# Editing a nanobody against a polyhydroxyalkanoic acid system protein

The target is a small polyhydroxyalkanoic acid system protein, and the binder is a nanobody (VHH).

Target sequence: MASPIIISVPHELGRAEARRRIEAGFAKIINPLPGSSGARSERWDGDRLIFSVAALGQTVSGVIDVLDAAVVMEIELPGVLRVIAGGLKERLQKVGQLLLTRK

Starting nanobody: DVQLVESGGGLVQPGGSLRLSCVASGFPVRYFAMGWVRQAPGKGLEWVSDISYYGNTRYADSVKGRFAISRDNAKNTLYLQMNRLKPEDTAVYYCARHSRLAYREFGGRYFIAGQGTQVTVSS

Predicted complex (target, then binder):
């Protein structure tokens, strides 16, 4: 199994507010993988959001962990989708930064 | 890509000390629970120690009081100070990151990517 995509986004919101923003903005986080299927699942286990998304006939799974000073995402891409890993990592970093900016 | 590079092993007499280092790249160690596992000749992997995101440390009973885990976030490096070494500590030691992807009903799992560092304790 290849290494997962790891994204870490520092924040100064505190854990509770960061969690609220991740929960409210989850659709924007997974949107960079719009698939014709659109099927997805998600559940919270404490401050961890465990999710899977169907994309291009594949399952993309991941975990978003809300910490007091950062949000960390780990995403496992199927082999056929690895060609987009670099671009996906960059886009997810930007979405995370936008969601976690103070205001 | 994620890399973990272990070093600091060697041959030491019983009662001696060694300090293991693990330089990580591809992720910041400060945001992960990190740990050490070891594999003795002909044996499976054995958990040795870990340190949480918040800095809390845990140790296997066999090493408690003798080993100390720490990290330097600025150097992206994990350490294991091993004191009062015994022949049963002989093993290849691997640096490990806890994997959130394996987090399910069984909890997190270790991600091990390095070649490890050999520690040999012989009288």
């Amino acid at each position: 199994m290849a290494s997962p995509i790891i994204i870490s986004v520092p924040h100064e919101l505190g854990r509770a507010e960061a969690r609220r923003r991740i929960e409210a903005g989850f659709a924007k986080i997974i949107n960079p993988l719009p698939g014709s299927s659109g099927a997805r699942s998600e559940r919270w286990d404490g401050d961890r959001l465990i999710f899977s998304v169907a994309a291009l006939g594949q399952t993309v799974s991941g975990v978003i962990d809300v910490l007091d000073a950062a949000v960390v995402m780990e995403i496992e891409l199927p082999g056929v989708l690895r060609v987009i890993a670099g671009g996906l990592k960059e886009r997810l970093q930007k979405v995370g930064q936008l969601l976690l900016t103070r205001k | 890509d994620v890399q973990l590079v272990e070093s600091g092993g060697g041959l030491v007499q019983p009662g001696g000390s060694l300090r293991l280092s693990c330089v990580a790249s591809g992720f910041p160690v400060r945001y992960f629970a990190m740990g050490w596992v070891r594999q003795a000749p002909g044996k499976g992997l054995e958990w040795v120690s870990d340190i949480s995101y918040y800095g809390n440390t845990r140790y296997a009973d066999s090493v408690k009081g003798r080993f100390a885990i720490s990290r330097d976030n600025a150097k992206n490096t994990l350490y294991l100070q091993m004191n009062r070494l015994k022949p049963e500590d002989t093993a290849v030691y691997y640096c490990a990151r806890h994997s959130r992807l394996a987090y399910r009903e069984f909890g997190g799992r270790y991600f091990i990517a390095g070649q490890g560092t050999q520690v040999t304790v012989s009288s």

The site lies mostly on the target's strands, where nonpolar I6, V63 and V72 mix with charged R48, D65, E74 and E76. Loops contribute S3, P4 and L67. Numbering is sequential along each chain and follows no antibody convention.

Each round edits the parent sequence, the best design so far, and is judged against it. All structures and binding effects are model predictions, and experiments might show something different.

## Round 1

Y to H at position 53 is predicted to be severely damaging. In the parent sequence, Y53 rests against the target's loop residue L67, while the variant cannot be placed reliably on the target. Histidine is shorter and more polar than tyrosine, so it may be a poor partner for a leucine.

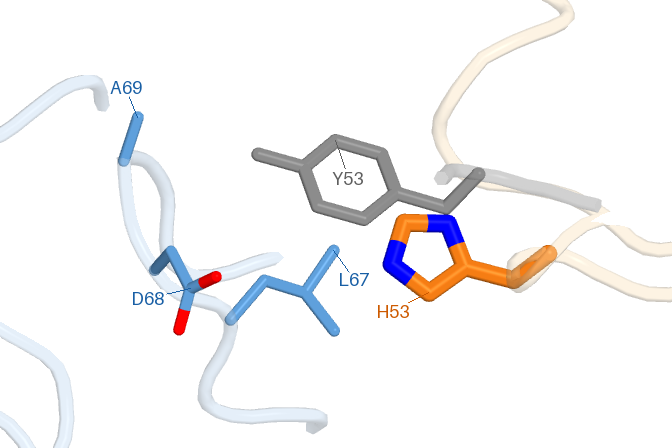
Y to H at position 53, with the old side chain in gray, the new one in orange and target residues L67, D68 and A69 in blue. Throughout, dashed lines are the polar contacts of just the one model drawn; some don't hold up in repeat predictions, and the text doesn't count them.

## Round 2

L to F at position 101 brings a predicted loss. The binder's L101 nestles among target residues P4, G62, E74, I75 and E76, and no dependable binding mode emerges with phenylalanine. Both side chains are hydrophobic, which suggests that the larger, flat ring has an unsuitable shape.

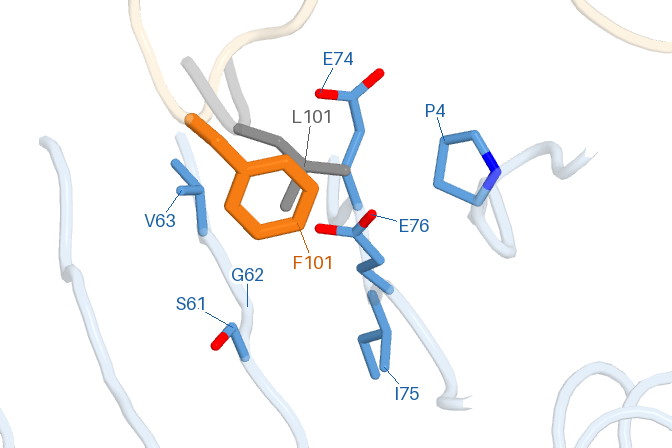
L to F at position 101, beside target residues including P4, G62, E74 and E76.

## Round 3

L to I at position 101 is predicted to be damaging. Isoleucine matches leucine in size but branches closer to the backbone. Its contacts are uncertain, though the shifted branch could spoil the fit that leucine finds over the target's G62 and E74.

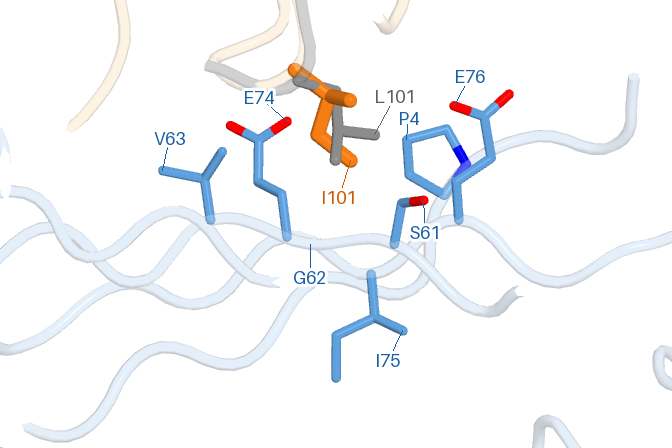
L to I at position 101, with target residues P4, S61 to V63 and E74 to E76.

## Round 4

P to L at position 28, F to Y at position 32 and L to Y at position 101 together give a large predicted loss. In the parent sequence, P28 meets the target's S8, F32 covers its I6 and V72, and L101 lies over its G62. The variant has no trustworthy placement. A hydroxyl beside nonpolar residues or a ring at 101 could be costly, but no single edit can be blamed.

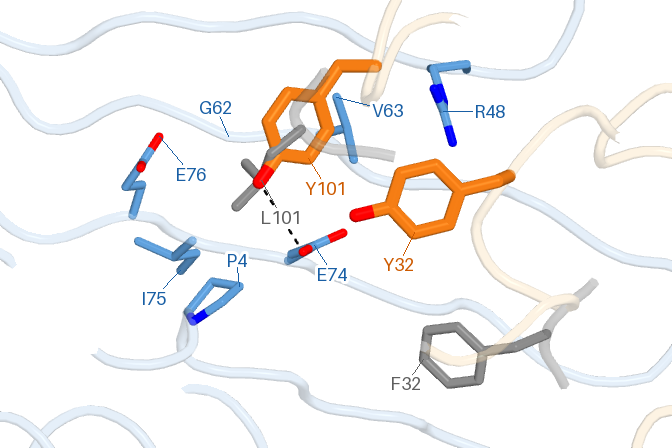
L to Y at position 101 and F to Y at position 32, with target residues including P4, R48, G62 and E74.

## Round 5

For Y to D at position 103, the predicted loss is large. The binder's Y103 hydrogen-bonds to the target's D45 and leans on its R48. The variant's contacts cannot be assigned, but aspartate plausibly lacks the reach for these interactions and may be repelled by D45.

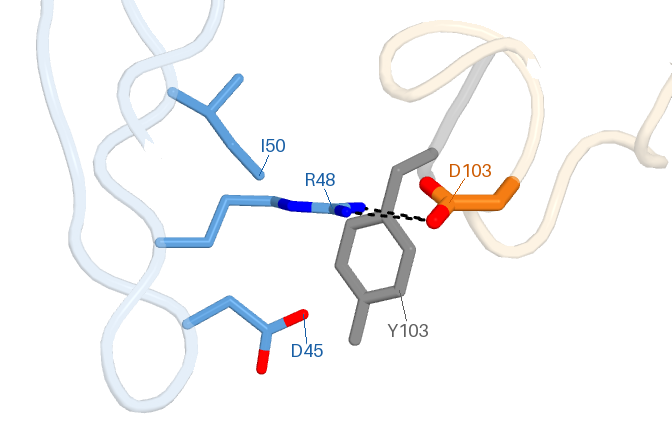
Y to D at position 103, near target residues D45, R48 and I50.

## Round 6

Y to L at position 53 is predicted to be highly damaging. Leucine might seem a natural partner for the target's L67, which the tyrosine touches, yet no convincing complex results. Hydrophobic character alone is apparently insufficient, and reach or branching may matter too.

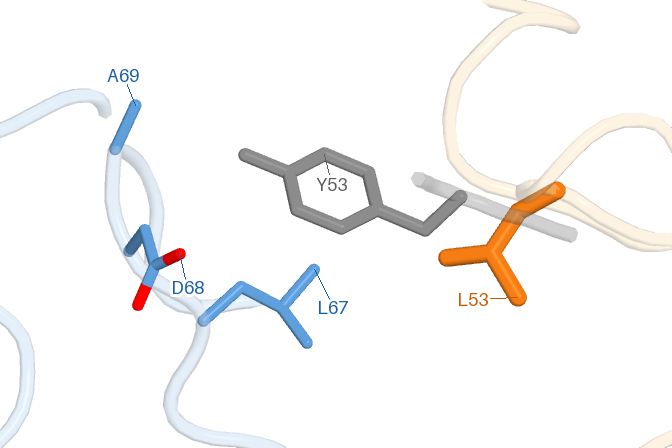
Y to L at position 53, beside target residues L67, D68 and A69.

## Round 7

Y to R at position 54 leads to a predicted loss. The binder's Y54 only grazes the target's R15 and D68. Arginine could in principle pair with D68 or be repelled by R15, but the modelled complex is too uncertain to show either.

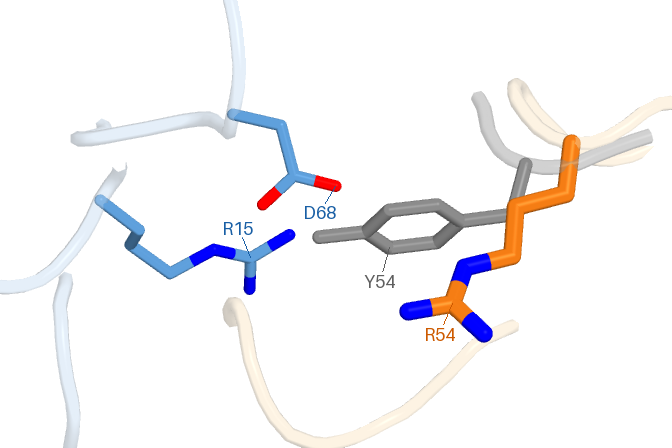
Y to R at position 54, with target residues R15 and D68.

## Round 8

This round combines F to V at position 27, Y to K at position 53 and R to K at position 104, and the predicted loss is large. In the parent sequence, F27 and Y53 lie against the target's I6 and L67, respectively, while R104 skims its R43. The variant's orientation is unresolved. Shrinking one nonpolar contact and putting a charge into another may both contribute.

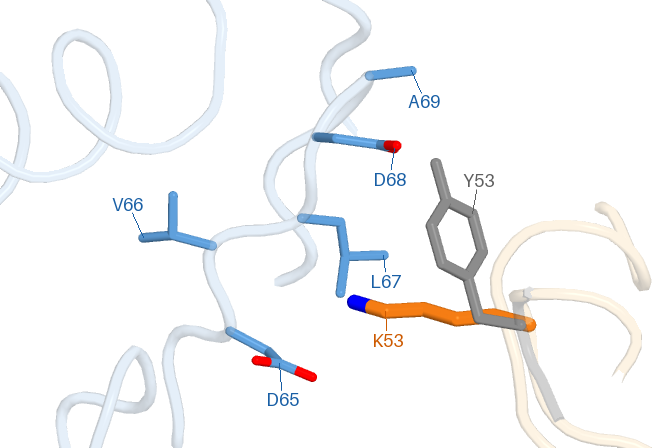
Y to K at position 53, with the variant overlaid on the parent sequence's pose near target residues D65 to A69.

## Round 9

Together, F to E at position 27, Y to K at position 53 and R to W at position 100 are predicted to be damaging. The binder's R100 forms salt bridges with the target's D65 and E74, makes a backbone hydrogen bond to E74 and lies along V63 and V72, although it sits near the like-charged R48. Tryptophan cannot keep the salt bridges, and the other edits put charges where rings meet the target's I6 and L67. With no reliable structure, these effects cannot be separated.

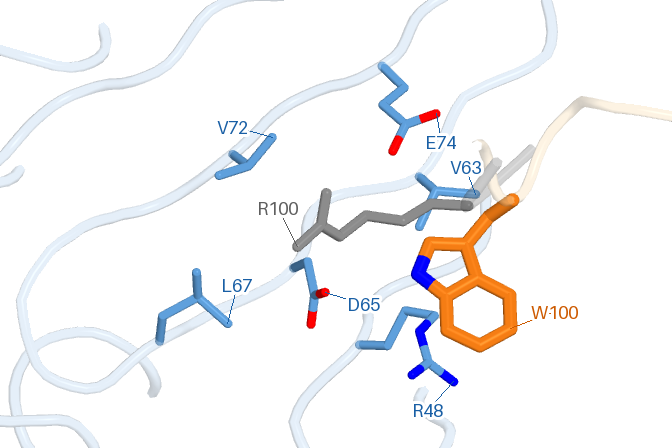
R to W at position 100, among target residues including R48, V63, D65 and E74.

## Round 10

Y to P at position 31, L to V at position 101 and Y to L at position 103 produce a large predicted loss. The binder's Y31 spans target residues S8, L67, A70 and V72, a surface that proline is unlikely to cover. Valine shortens the side chain at 101, and leucine at 103 cannot keep the hydrogen bond to the target's D45. Any of these could matter, and the new contacts are unknown.

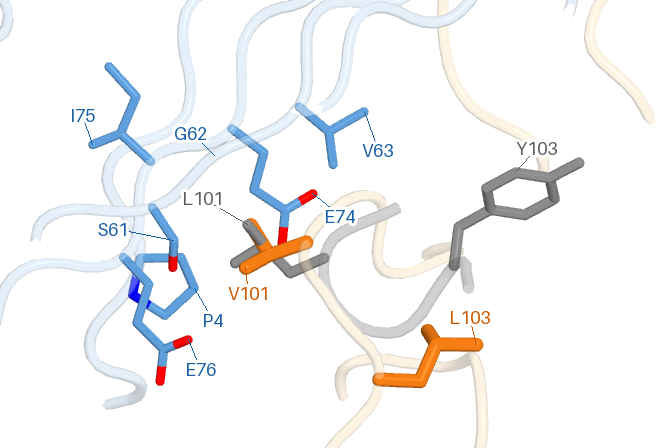
L to V at position 101 and Y to L at position 103, with target residues including P4, G62, E74 and E76.

## Round 11

Y to F at position 54 is predicted to be severely damaging. Only a hydroxyl is removed, yet the nanobody can no longer be positioned with confidence. The tyrosine's faint contacts with the target's R15 and D68 do not explain so large an effect.

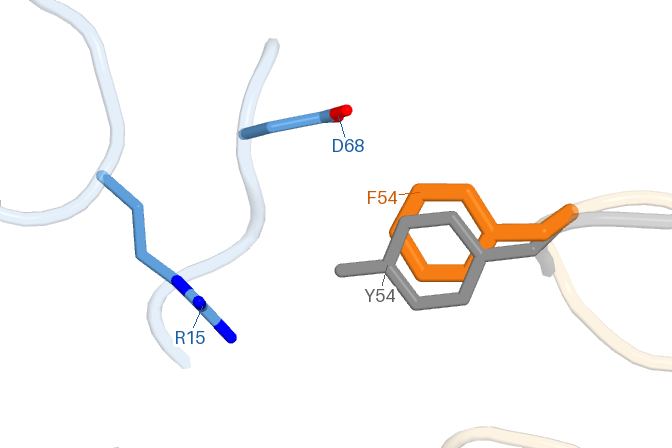
Y to F at position 54, with the variant overlaid on the parent sequence's pose beside target residues R15 and D68.

## Round 12

Y to M at position 53 is predicted to be advantageous. Methionine touches the target's L67 more lightly than tyrosine does, but contacts appear elsewhere. The binder's S99 hydrogen-bonds to the target's E74, while R100 and F111 settle against the target's R48 and P4, respectively. A flexible, unbranched, nonpolar chain may let the nanobody seat itself in a way that histidine and leucine do not. The edit joins the parent sequence.

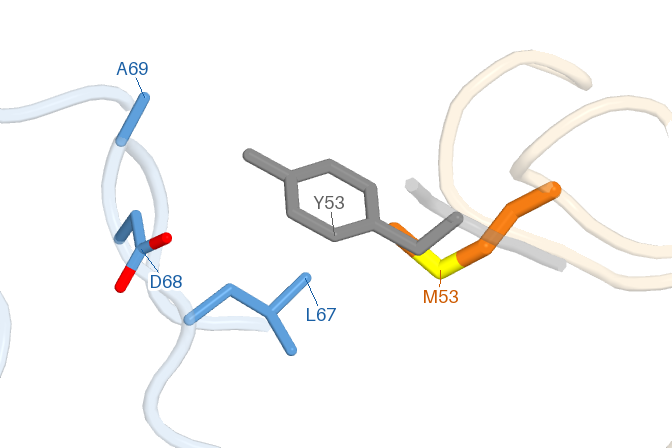
Y to M at position 53, beside target residues L67, D68 and A69.

## Round 13

F to A at position 111 yields a predicted gain. The phenylalanine lies against the target's S3 and P4, whereas alanine makes no lasting contact. Lost contacts do not account for an improvement, though the ring is apparently dispensable. A111 is carried forward with M53.

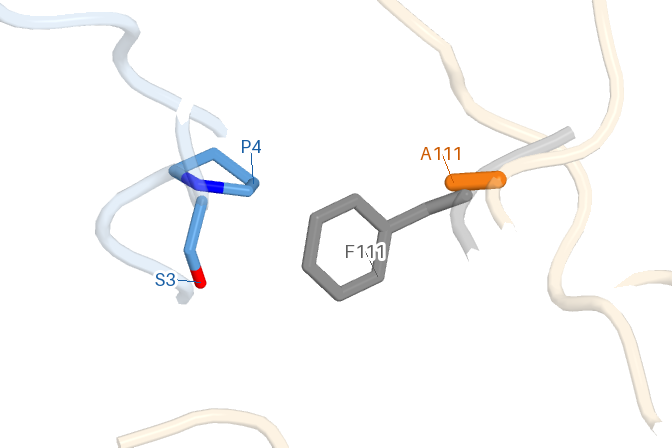
F to A at position 111, near target residues S3 and P4.

## Round 14

P to D at position 28 causes a large predicted loss. The proline rests on the target's S8, and the variant finds no well-defined binding mode. Aspartate adds a charge and removes proline's restraint on the backbone, either of which might unsettle the loop in this parent sequence.

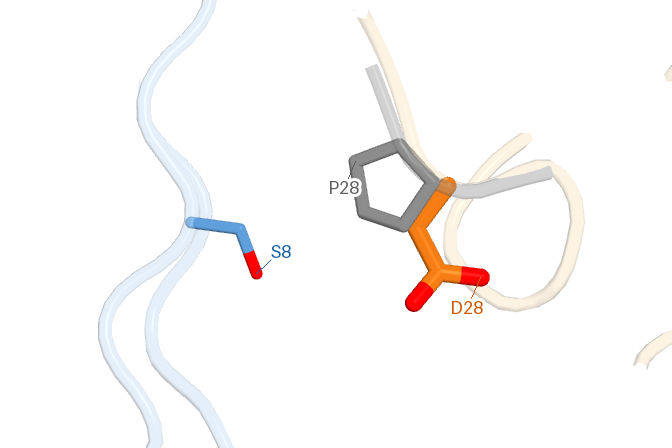
P to D at position 28, next to target residue S8.

## Round 15

P to D at position 28, R to W at position 100 and Y to R at position 103 are jointly predicted to be advantageous. W100 lies against the target's R48 and V63, giving up arginine's salt bridge to D65 and backbone hydrogen bond to E74. D28 only brushes the target's S8, and R103 has no persistent contact where tyrosine by now just grazes R48. The binder's L101 gains contact with the target's S61.

Replacing a positive charge near R48 with an aromatic face may relieve repulsion, but no edit can take the credit alone. D28 by itself and W100 in other company both appear in earlier predicted losses, so context seems to matter. All three edits enter the parent sequence.

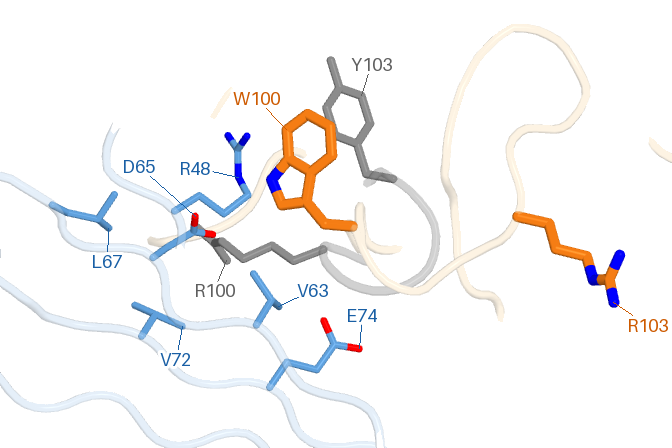
R to W at position 100 and Y to R at position 103, with target residues including R48, V63, D65 and E74.

## Round 16

With Y to L at position 31, Y to S at position 54 and A to N at position 111, the predicted loss is large. Of the original residues, only Y31 steadily touches the target, at S8, L67, A70 and V72, and the variant's placement is uncertain. Losing that ring is a plausible cause, but position 54 has already proved sensitive despite little contact. The parent sequence stands.

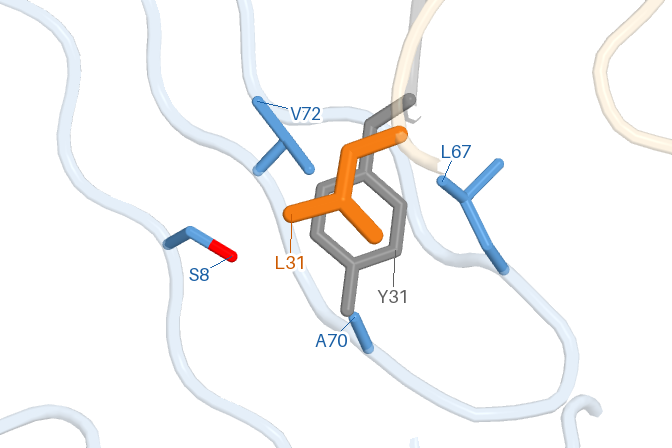
Y to L at position 31, among target residues S8, L67, A70 and V72.

## The resulting design

The best design comes from round 15 and differs from the start by D28, M53, W100, R103 and A111. Its overall predicted gain is large, and its interface is modelled with confidence.

Final nanobody: DVQLVESGGGLVQPGGSLRLSCVASGFDVRYFAMGWVRQAPGKGLEWVSDISMYGNTRYADSVKGRFAISRDNAKNTLYLQMNRLKPEDTAVYYCARHSWLARREFGGRYAIAGQGTQVTVSS

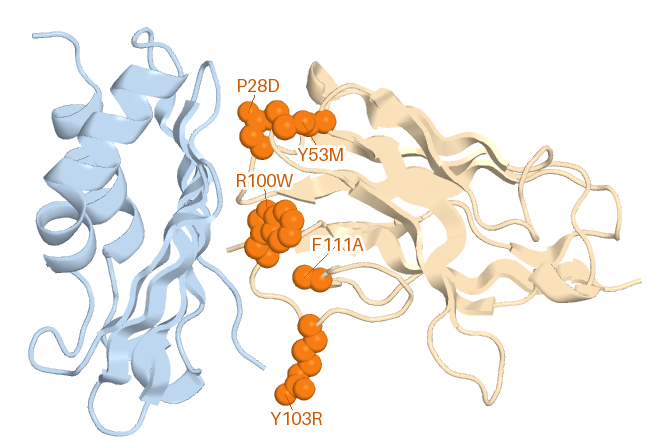
The whole final complex, with the target in pale blue, the binder in pale orange and side chains that differ from the start as orange spheres.

## What this target wants from a binder

The predictions favor aromatic cover for the target's nonpolar residues, with the binder's F27 and F32 on I6, and Y31 across L67, A70 and V72. These positions are edited only in combination, so their individual importance is inferred. Position 101 favors leucine over phenylalanine or isoleucine, and position 53 favors flexible methionine over tyrosine, histidine or leucine. Tryptophan at 100 suits the target's R48 and V63, at least alongside D28 and R103.

Polar contacts complete the modelled interface. The target's E74 takes a salt bridge from the binder's R97 and a hydrogen bond from S99. The binder's D1 pairs with the target's R82, and its G26 makes a backbone hydrogen bond to the target's K89.

The predictions favor small alanine over phenylalanine at 111, and keeping Y54 despite its scant contact. They argue against reshaping L101, placing aspartate at 103 or introducing aspartate at 28 on its own.